The site on the molybdopterin synthase catalytic subunit from Candidatus Methylacidithermus pantelleriae posed a problem of mixed chemistry. Aromatic and aliphatic side chains lay among acids and bases, so a binder had to cover nonpolar surface while accommodating charges of both signs. Every structure and effect described here was computed, and none was measured.

The target sequence was: MGRILTQRDGPMEISVRLTSHPLESWELSFPLDGSSGVVLVFYGVVRREEQNHWIEALHYEAYETMAKEELFRICQELGKRYPCQRVEVVHRVGKVPVGEASLGIRVFARHRSEALGLLTELVDRLKERVPIWKAPCTINNS

The starting nanobody, numbered sequentially along its chain, was: QVQLVESGGGLVQVGGSLRLSCVVSGSVKNLLIMGWYRQAPGKRREMVADIFGDDRTIYAGSVKGRFTISRDNAKKTSYLQMNNVKPEDTGVYYCRLVSDYEYWGQGTQVTVSS

This is the structural model for those sequences.
């Protein structure tokens, strides 16, 4: 018996935030502790064209407490299906200029398959269920 | 393109009931939150009720226990059942949709009379 290998029985680490400030750059800091084989970084970036109009910025509003709770719950559910080690989610609220990121997600995992799976479903569920939306008001009702 | 059309407003006696409906027409990404707001003369628009896709609800304290919000996703419709109405419920009621954007209806007048 050369080494004692502990079973992974702890939950995935989860960090969720909403912020009014520009997202920080996630640089790959070395050395990692050797347990992760994959680090994925995803940014949702504000594009110049929105609903067939050129824009300068998007304005995000949220039910912030509920948004954070829902994001955390989604991550917990996905962590049961995808054995990732850590997920970090940051969404901006307020004004986000074209070319800046409104959403950042970083995933740490042993292998790429669970990291990609988690990321894909997380983005889908975020857009479907998390109460963060673009303001101001109705574009086609005025 | 996207339109929110309220109906069911009108005159109602104190203690009575009224049901408001809001139909969403046009193409929207989803029906994340459907809700009702109201504005009395000289006052700010205030939240009355929101209902989420999983049917969780939030109510203003002033209407809790008297008003019920519900939704029919197949018809893209929300409802506000107003029971035991009071004079302070008088105002213009606006339906609201949160999808990838926030959308508002034109409003429907509710007048509570004695």
């Amino acid at each position: 018996m050369g080494r004692i290998l502990t079973q992974r029985d702890g939950p995935m680490e989860i960090s969720v935030r909403l912020t009014s400030h520009p997202l920080e750059s996630w640089e790959l800091s070395f050395p990692l502790d050797g347990s992760s084989g994959v680090v994925l970084v995803f940014y949702g970036v504000v594009r110049r064209e929105e609903q067939n109009h050129w824009i300068e910025a998007l304005h995000y509003e949220a039910y912030e407490t509920m948004a954070k709770e829902e994001l955390f719950r989604i991550c917990q559910e996905l962590g049961k299906r995808y054995p990732c080690q850590r997920v970090e989610v940051v969404h901006r609220v307020g004004k986000v200029p074209v070319g800046e990121a409104s959403l950042g997600i970083r995933v740490f995992a042993r292998h790429r398959s669970e990291a990609l799976g988690l990321l894909t479903e997380l983005v889908d569920r975020l857009k479907e269920r998390v109460p963060i939306w673009k303001a101001p008001c109705t574009i086609n009702n005025s | 393109q996207v339109q929110l059309v309220e109906s069911g407003g009108g005159l109602v006696q104190v203690g009575g009931s009224l049901r408001l409906s809001c139909v969403v027409s046009g193409s929207v990404k989803n029906l994340l939150i459907m809700g009702w707001y109201r504005q009395a003369p000289g006052k700010r628009r205030e939240m009355v009720a929101d209902i989420f896709g999983d049917d969780r609800t939030i109510y203003a304290g002033s209407v809790k226990g008297r008003f019920t919000i519900s939704r029919d996703n197949a018809k893209k419709t929300s409802y506000l059942q107003m029971n035991n109405v009071k004079p302070e419920d008088t105002g213009v009621y606006y339906c609201r949709l949160v999808s990838d954007y926030e959308y508002w209806g034109q409003g429907t007048q509710v007048t509570v009379s004695s």

In the starting model, the binder's CDR1 lay against target residues K127, R129 and V130, and CDR2 faced Y63 and the helix bearing M66, E70 and R73. CDR3 ran along the strand containing W133 and K134 and reached the loop at E50 and Q51. Each mutant was built on the current lead and compared with it.

The predicted interaction between the target and the R56W/D100Y mutant suffered. The binder's R56, in CDR2, had formed a salt bridge with target E70, while D100 in CDR3 had hydrogen-bonded to target K134, backbone to backbone. The mutant had no reliable pose. Two bulky aromatics may have suited these charged surroundings poorly, but their effects could not be separated.

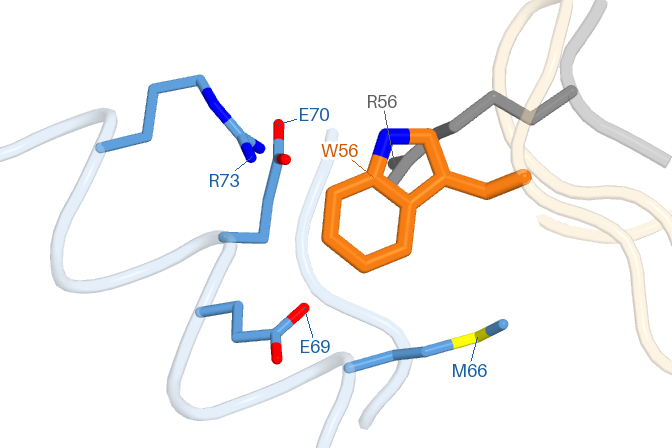
R56W near target M66, E69, E70 and R73, with the old side chain gray, the new one orange and target residues blue. These views use one predicted model apiece and draw its polar contacts as dashes; the discussion ignores those that don't recur across predictions.

Were the binder to take on V98I/E102A, the expected result would be essentially no change in binding. In CDR3, I98 rested on target W133 as valine had. A102 kept the backbone hydrogen bond to target K134 and shed a like-charge approach to E61, while the binder's Y103 picked up target C137. With no net gain, the starting design remained the current lead.

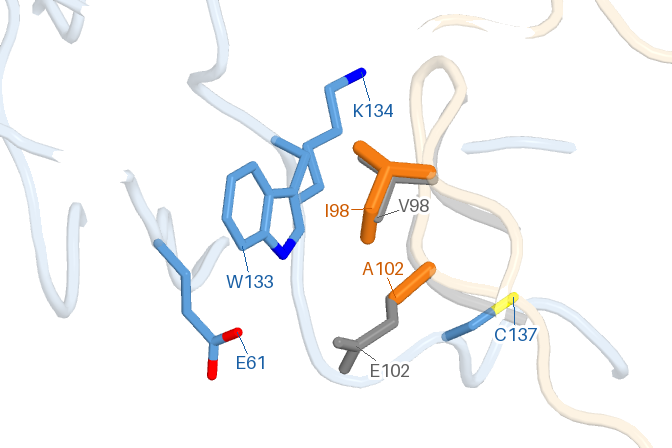
V98I and E102A with target E61, W133, K134 and C137.

Modelled binding to the target, given L32N/V98L, dropped. The binder's L32, in CDR1, had lain against target R129 and V130, and V98 against W133. No dependable pose emerged. Asparagine may have been too polar for the first contact, or leucine the wrong shape for the second.

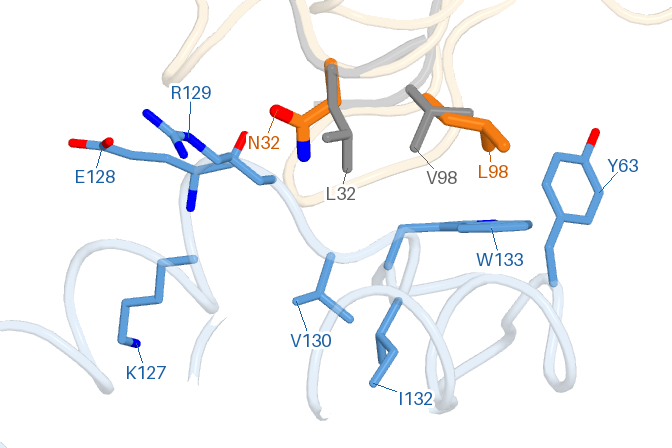
L32N and V98L overlaid on the earlier design's pose, near target R129, V130 and W133.

The computed interaction suffered with Y101F/Y103K, both in CDR3. The binder's Y101 had hydrogen-bonded to target E50 and pressed against E50, Q51 and K134, whereas Y103 only grazed Q51. The mutant could not be placed with confidence. Phenylalanine lacks the hydroxyl suited to bonding with E50, a plausible cause, although the new lysine may have contributed.

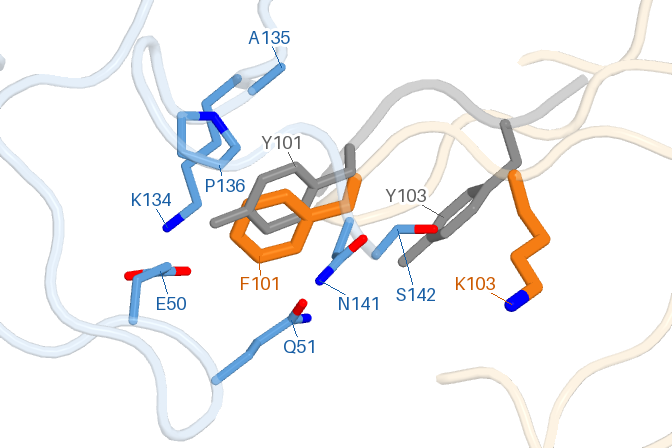
Y101F and Y103K with target E50, Q51 and K134.

With L32V/D100E, the predicted result was an improvement in binding. The smaller V32 still touched target R129 but no longer V130. E100 kept the backbone bond to target K134 and added packing and a salt bridge with it, presumably because the extra methylene brought the carboxylate within reach. The binder's N30 and I33 also gained contacts with target E128 and P131, respectively. Neither substitution was tested alone, and both passed into the current lead.

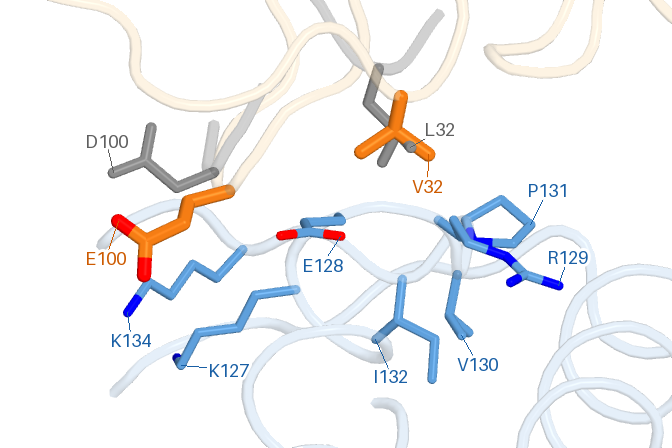
L32V and D100E beside target residues K127 to I132 and K134.

Given V32Y/V98I, predicted binding dropped sharply. The binder's valines had sat on target R129 and W133, respectively, and the mutant found no convincing pose. Since I98 had been tolerated in an earlier background, the likelier problem was the large ring at position 32.

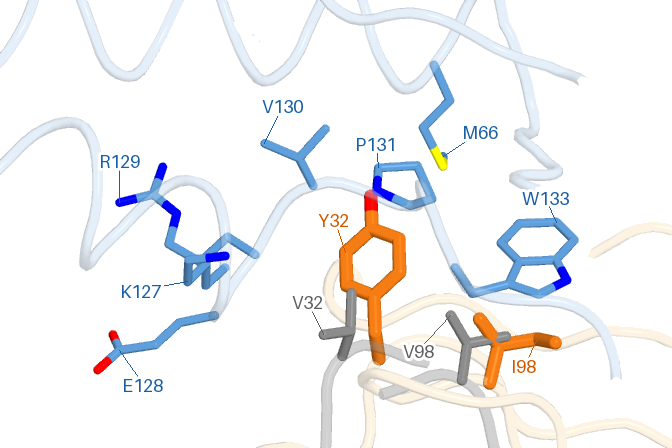
V32Y and V98I with target R129, V130, P131 and W133.

The modelled interaction between the target and the R56K/Y101L mutant suffered badly. The binder's R56 had lain along target M66 and paired with E70, and Y101 had engaged E50, Q51 and K134. The new pose was too uncertain to read. Lysine preserved the charge at 56, whereas leucine gave up both ring and hydroxyl at 101, which made it the stronger suspect.

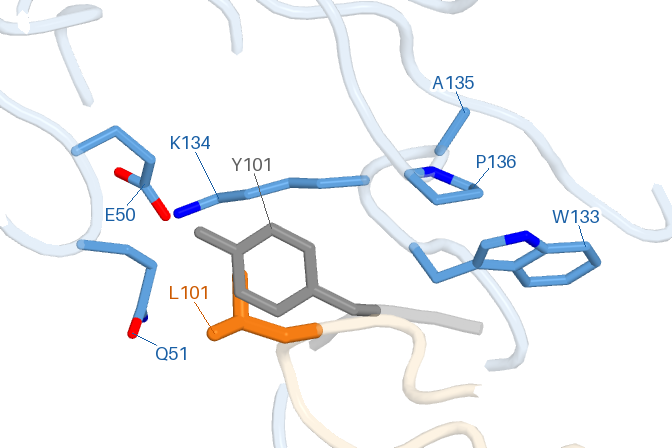
Y101L with target E50, Q51, W133 and K134.

Were the binder to take on V32D/V98W, a large loss of binding would be expected. Both valines had made compact nonpolar contacts, with target R129 and W133. Aspartate might in principle have paired with the arginine, and tryptophan stacked on the indole, but no credible pose supported either idea. Charge at 32, bulk at 98 or both could have been responsible.

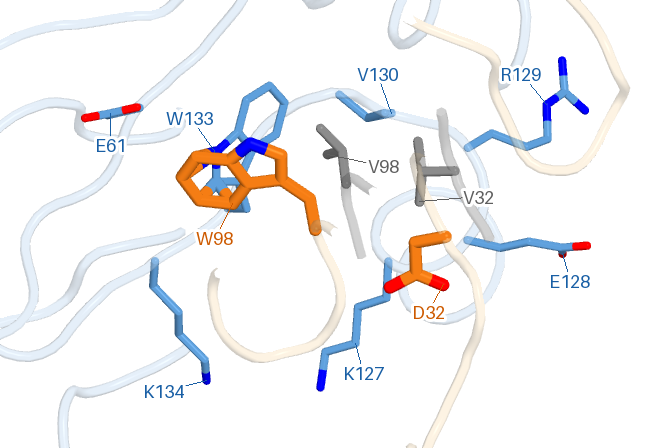
V32D and V98W with target E128, R129, V130 and W133.

Computed binding, given I33F/E102L, dropped. In CDR1, F33 kept the isoleucine's contacts with target Y63 and P131 and also reached W133. In CDR3, L102 stayed on W133 and removed the like charge near target E61. These changes looked favorable and did not explain the result.

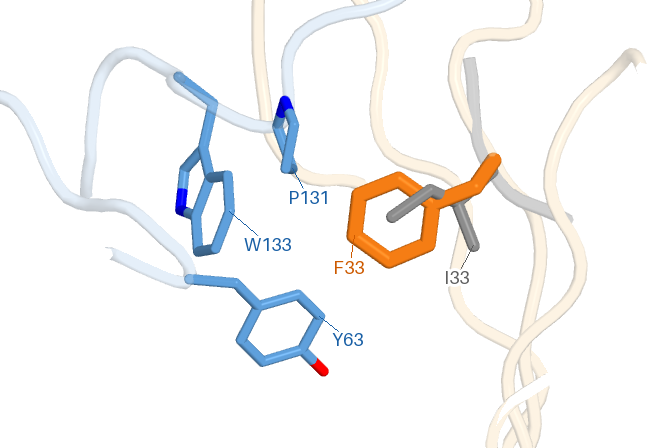
I33F with target Y63, P131 and W133.

The predicted interaction suffered severely with Y101K. The tyrosine's hydrogen bond to target E50 and its packing on E50, Q51 and K134 gave way to an unresolved pose. This single substitution showed that a positive charge was no replacement, even beside an acid. The site probably needed the flat ring, its hydroxyl or both.

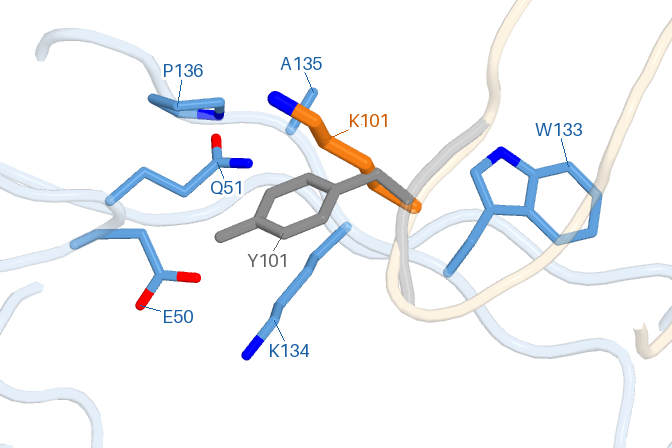
Y101K overlaid on the earlier design's pose, near target E50, Q51 and K134.

With N30D/R96H, the modelled result was a large loss of binding. The binder's N30, in CDR1, had hydrogen-bonded to the backbone of target K127 and touched E128, while R96 in CDR3 had hydrogen-bonded to Y63. No trustworthy pose remained. Aspartate may have been repelled by E128, and histidine may have been too short to reach Y63.

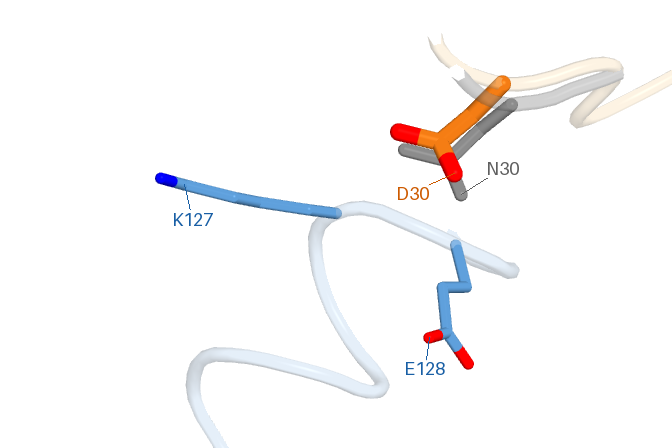
N30D with target K127 and E128.

Given K29S/I33V, both in CDR1, predicted binding rose. Neither lysine nor serine at 29 made a lasting target contact, and V33 only brushed target Y63 and P131, where isoleucine had packed. The binder's E102 no longer lay close to target E61. Relief of that repulsion or of crowding may have helped, but the contacts offered no clear explanation. Both substitutions joined the current lead.

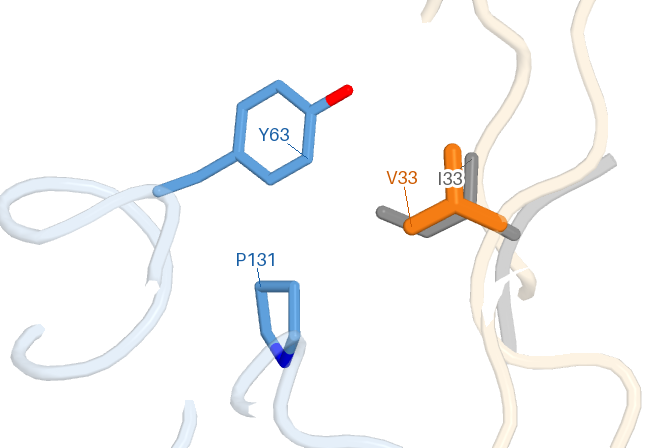
I33V with target Y63 and P131.

The computed interaction between the target and the E102Q mutant suffered. The binder's glutamate had only skimmed target W133 and K134, whereas glutamine settled against W133. The contacts left this loss unexplained, though it showed that neutralizing position 102 was not in itself helpful.

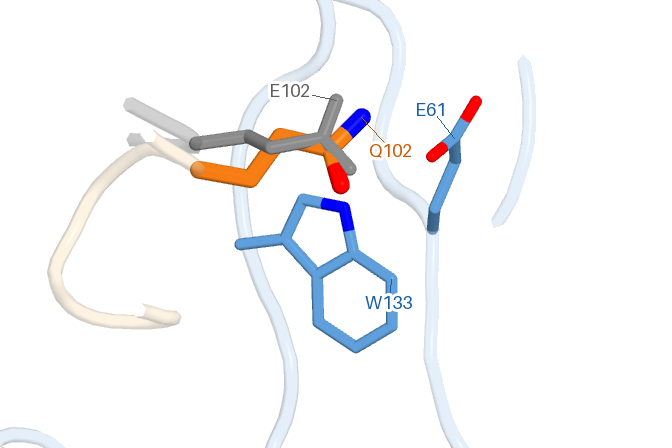
E102Q with target E61 and W133.

Were the binder to take on F52Y/R56K, both in CDR2, the expected result would be a loss of binding. F52 had covered target Y63, M66 and P131, but tyrosine retained only M66. K56 kept the salt bridge to target E70 while losing the arginine's bridge to E69 and its packing on M66. The binder's E102 also returned to the vicinity of E61, as D54 moved away from E70. Both substitutions thinned the contacts, so either could have mattered.

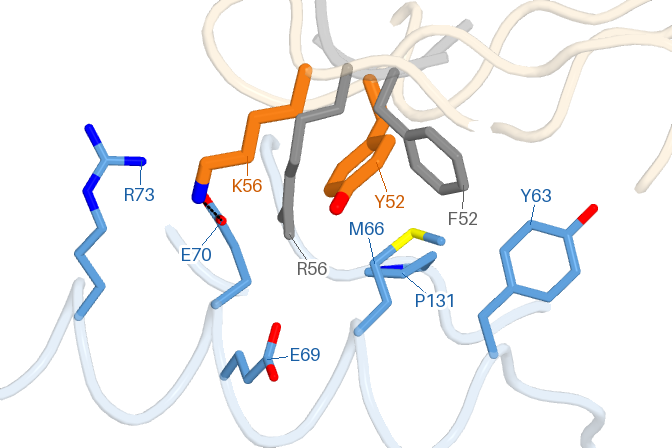
F52Y and R56K with target Y63, M66, E69, E70, R73 and P131.

Modelled binding, given D50S/D54S in CDR2, dropped steeply. D50 had hydrogen-bonded to and packed against target Y63, which the shorter serine scarcely reached. S54 removed a like charge near target E70, and the binder's Y37 gained a hydrogen bond to Y63, but E102 again approached E61. Losing the carboxylate at Y63 seemed the likeliest cause, although it was not isolated.

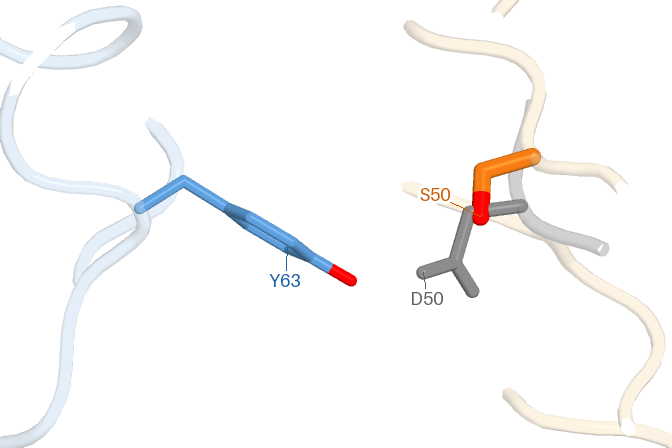
D50S with target Y63.

The predicted interaction benefited from N30G. In the current lead, the binder's N30 had simply leaned on target E128, and glycine made only glancing contact with K127 and E128. However, the neighboring S29 now hydrogen-bonded to the K127 backbone, and both S29 and E100 packed against K127. Removing the side chain probably gave CDR1 the room or flexibility to settle there. This substitution was kept.

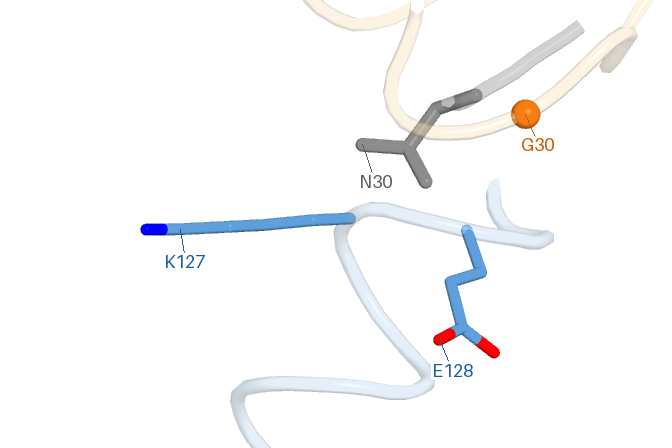
N30G with target K127 and E128.

The best design overall carried K29S/N30G/L32V/I33V/D100E. Its predicted binding was far better than that of the starting design, and its interface was modelled with moderate confidence.

Its sequence was: QVQLVESGGGLVQVGGSLRLSCVVSGSVSGLVVMGWYRQAPGKRREMVADIFGDDRTIYAGSVKGRFTISRDNAKKTSYLQMNNVKPEDTGVYYCRLVSEYEYWGQGTQVTVSS

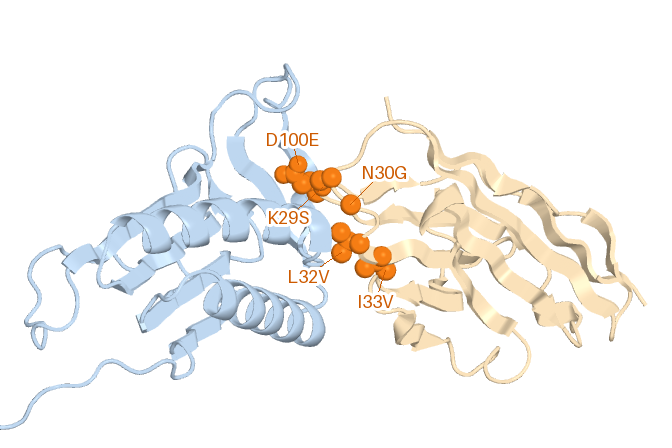
The final complex, with the target pale blue, the binder pale orange and side chains that differ from the start as orange spheres.

For this target, the predictions favored small side chains in CDR1: serine at 29 bonding to the K127 backbone, glycine at 30, valine at 32 against R129, V130 and P131, and valine at 33 against Y63. Target Y63 was also held by hydrogen bonds from the binder's D50 and R96 and by the ring of F52, which extended onto M66. Along the charged helix, the models favored keeping arginine at 56, finally paired with E69, while D54 paired with R73. In CDR3 they favored valine at 98 on W133, with isoleucine apparently tolerated, glutamate at 100 to pair with K134, and tyrosine at 101 to bond with E50 and cover Q51 and K134.

The clearest substitutions to avoid were Y101K and, less severely, E102Q, each predicted to weaken binding on its own. Evidence from paired substitutions also argued against other replacements at 101, added bulk at 32, 33 or 98, polar residues at 32, and disturbing the partners of Y63. Extra contacts or the removal of a nearby like charge did not by themselves ensure better predicted binding.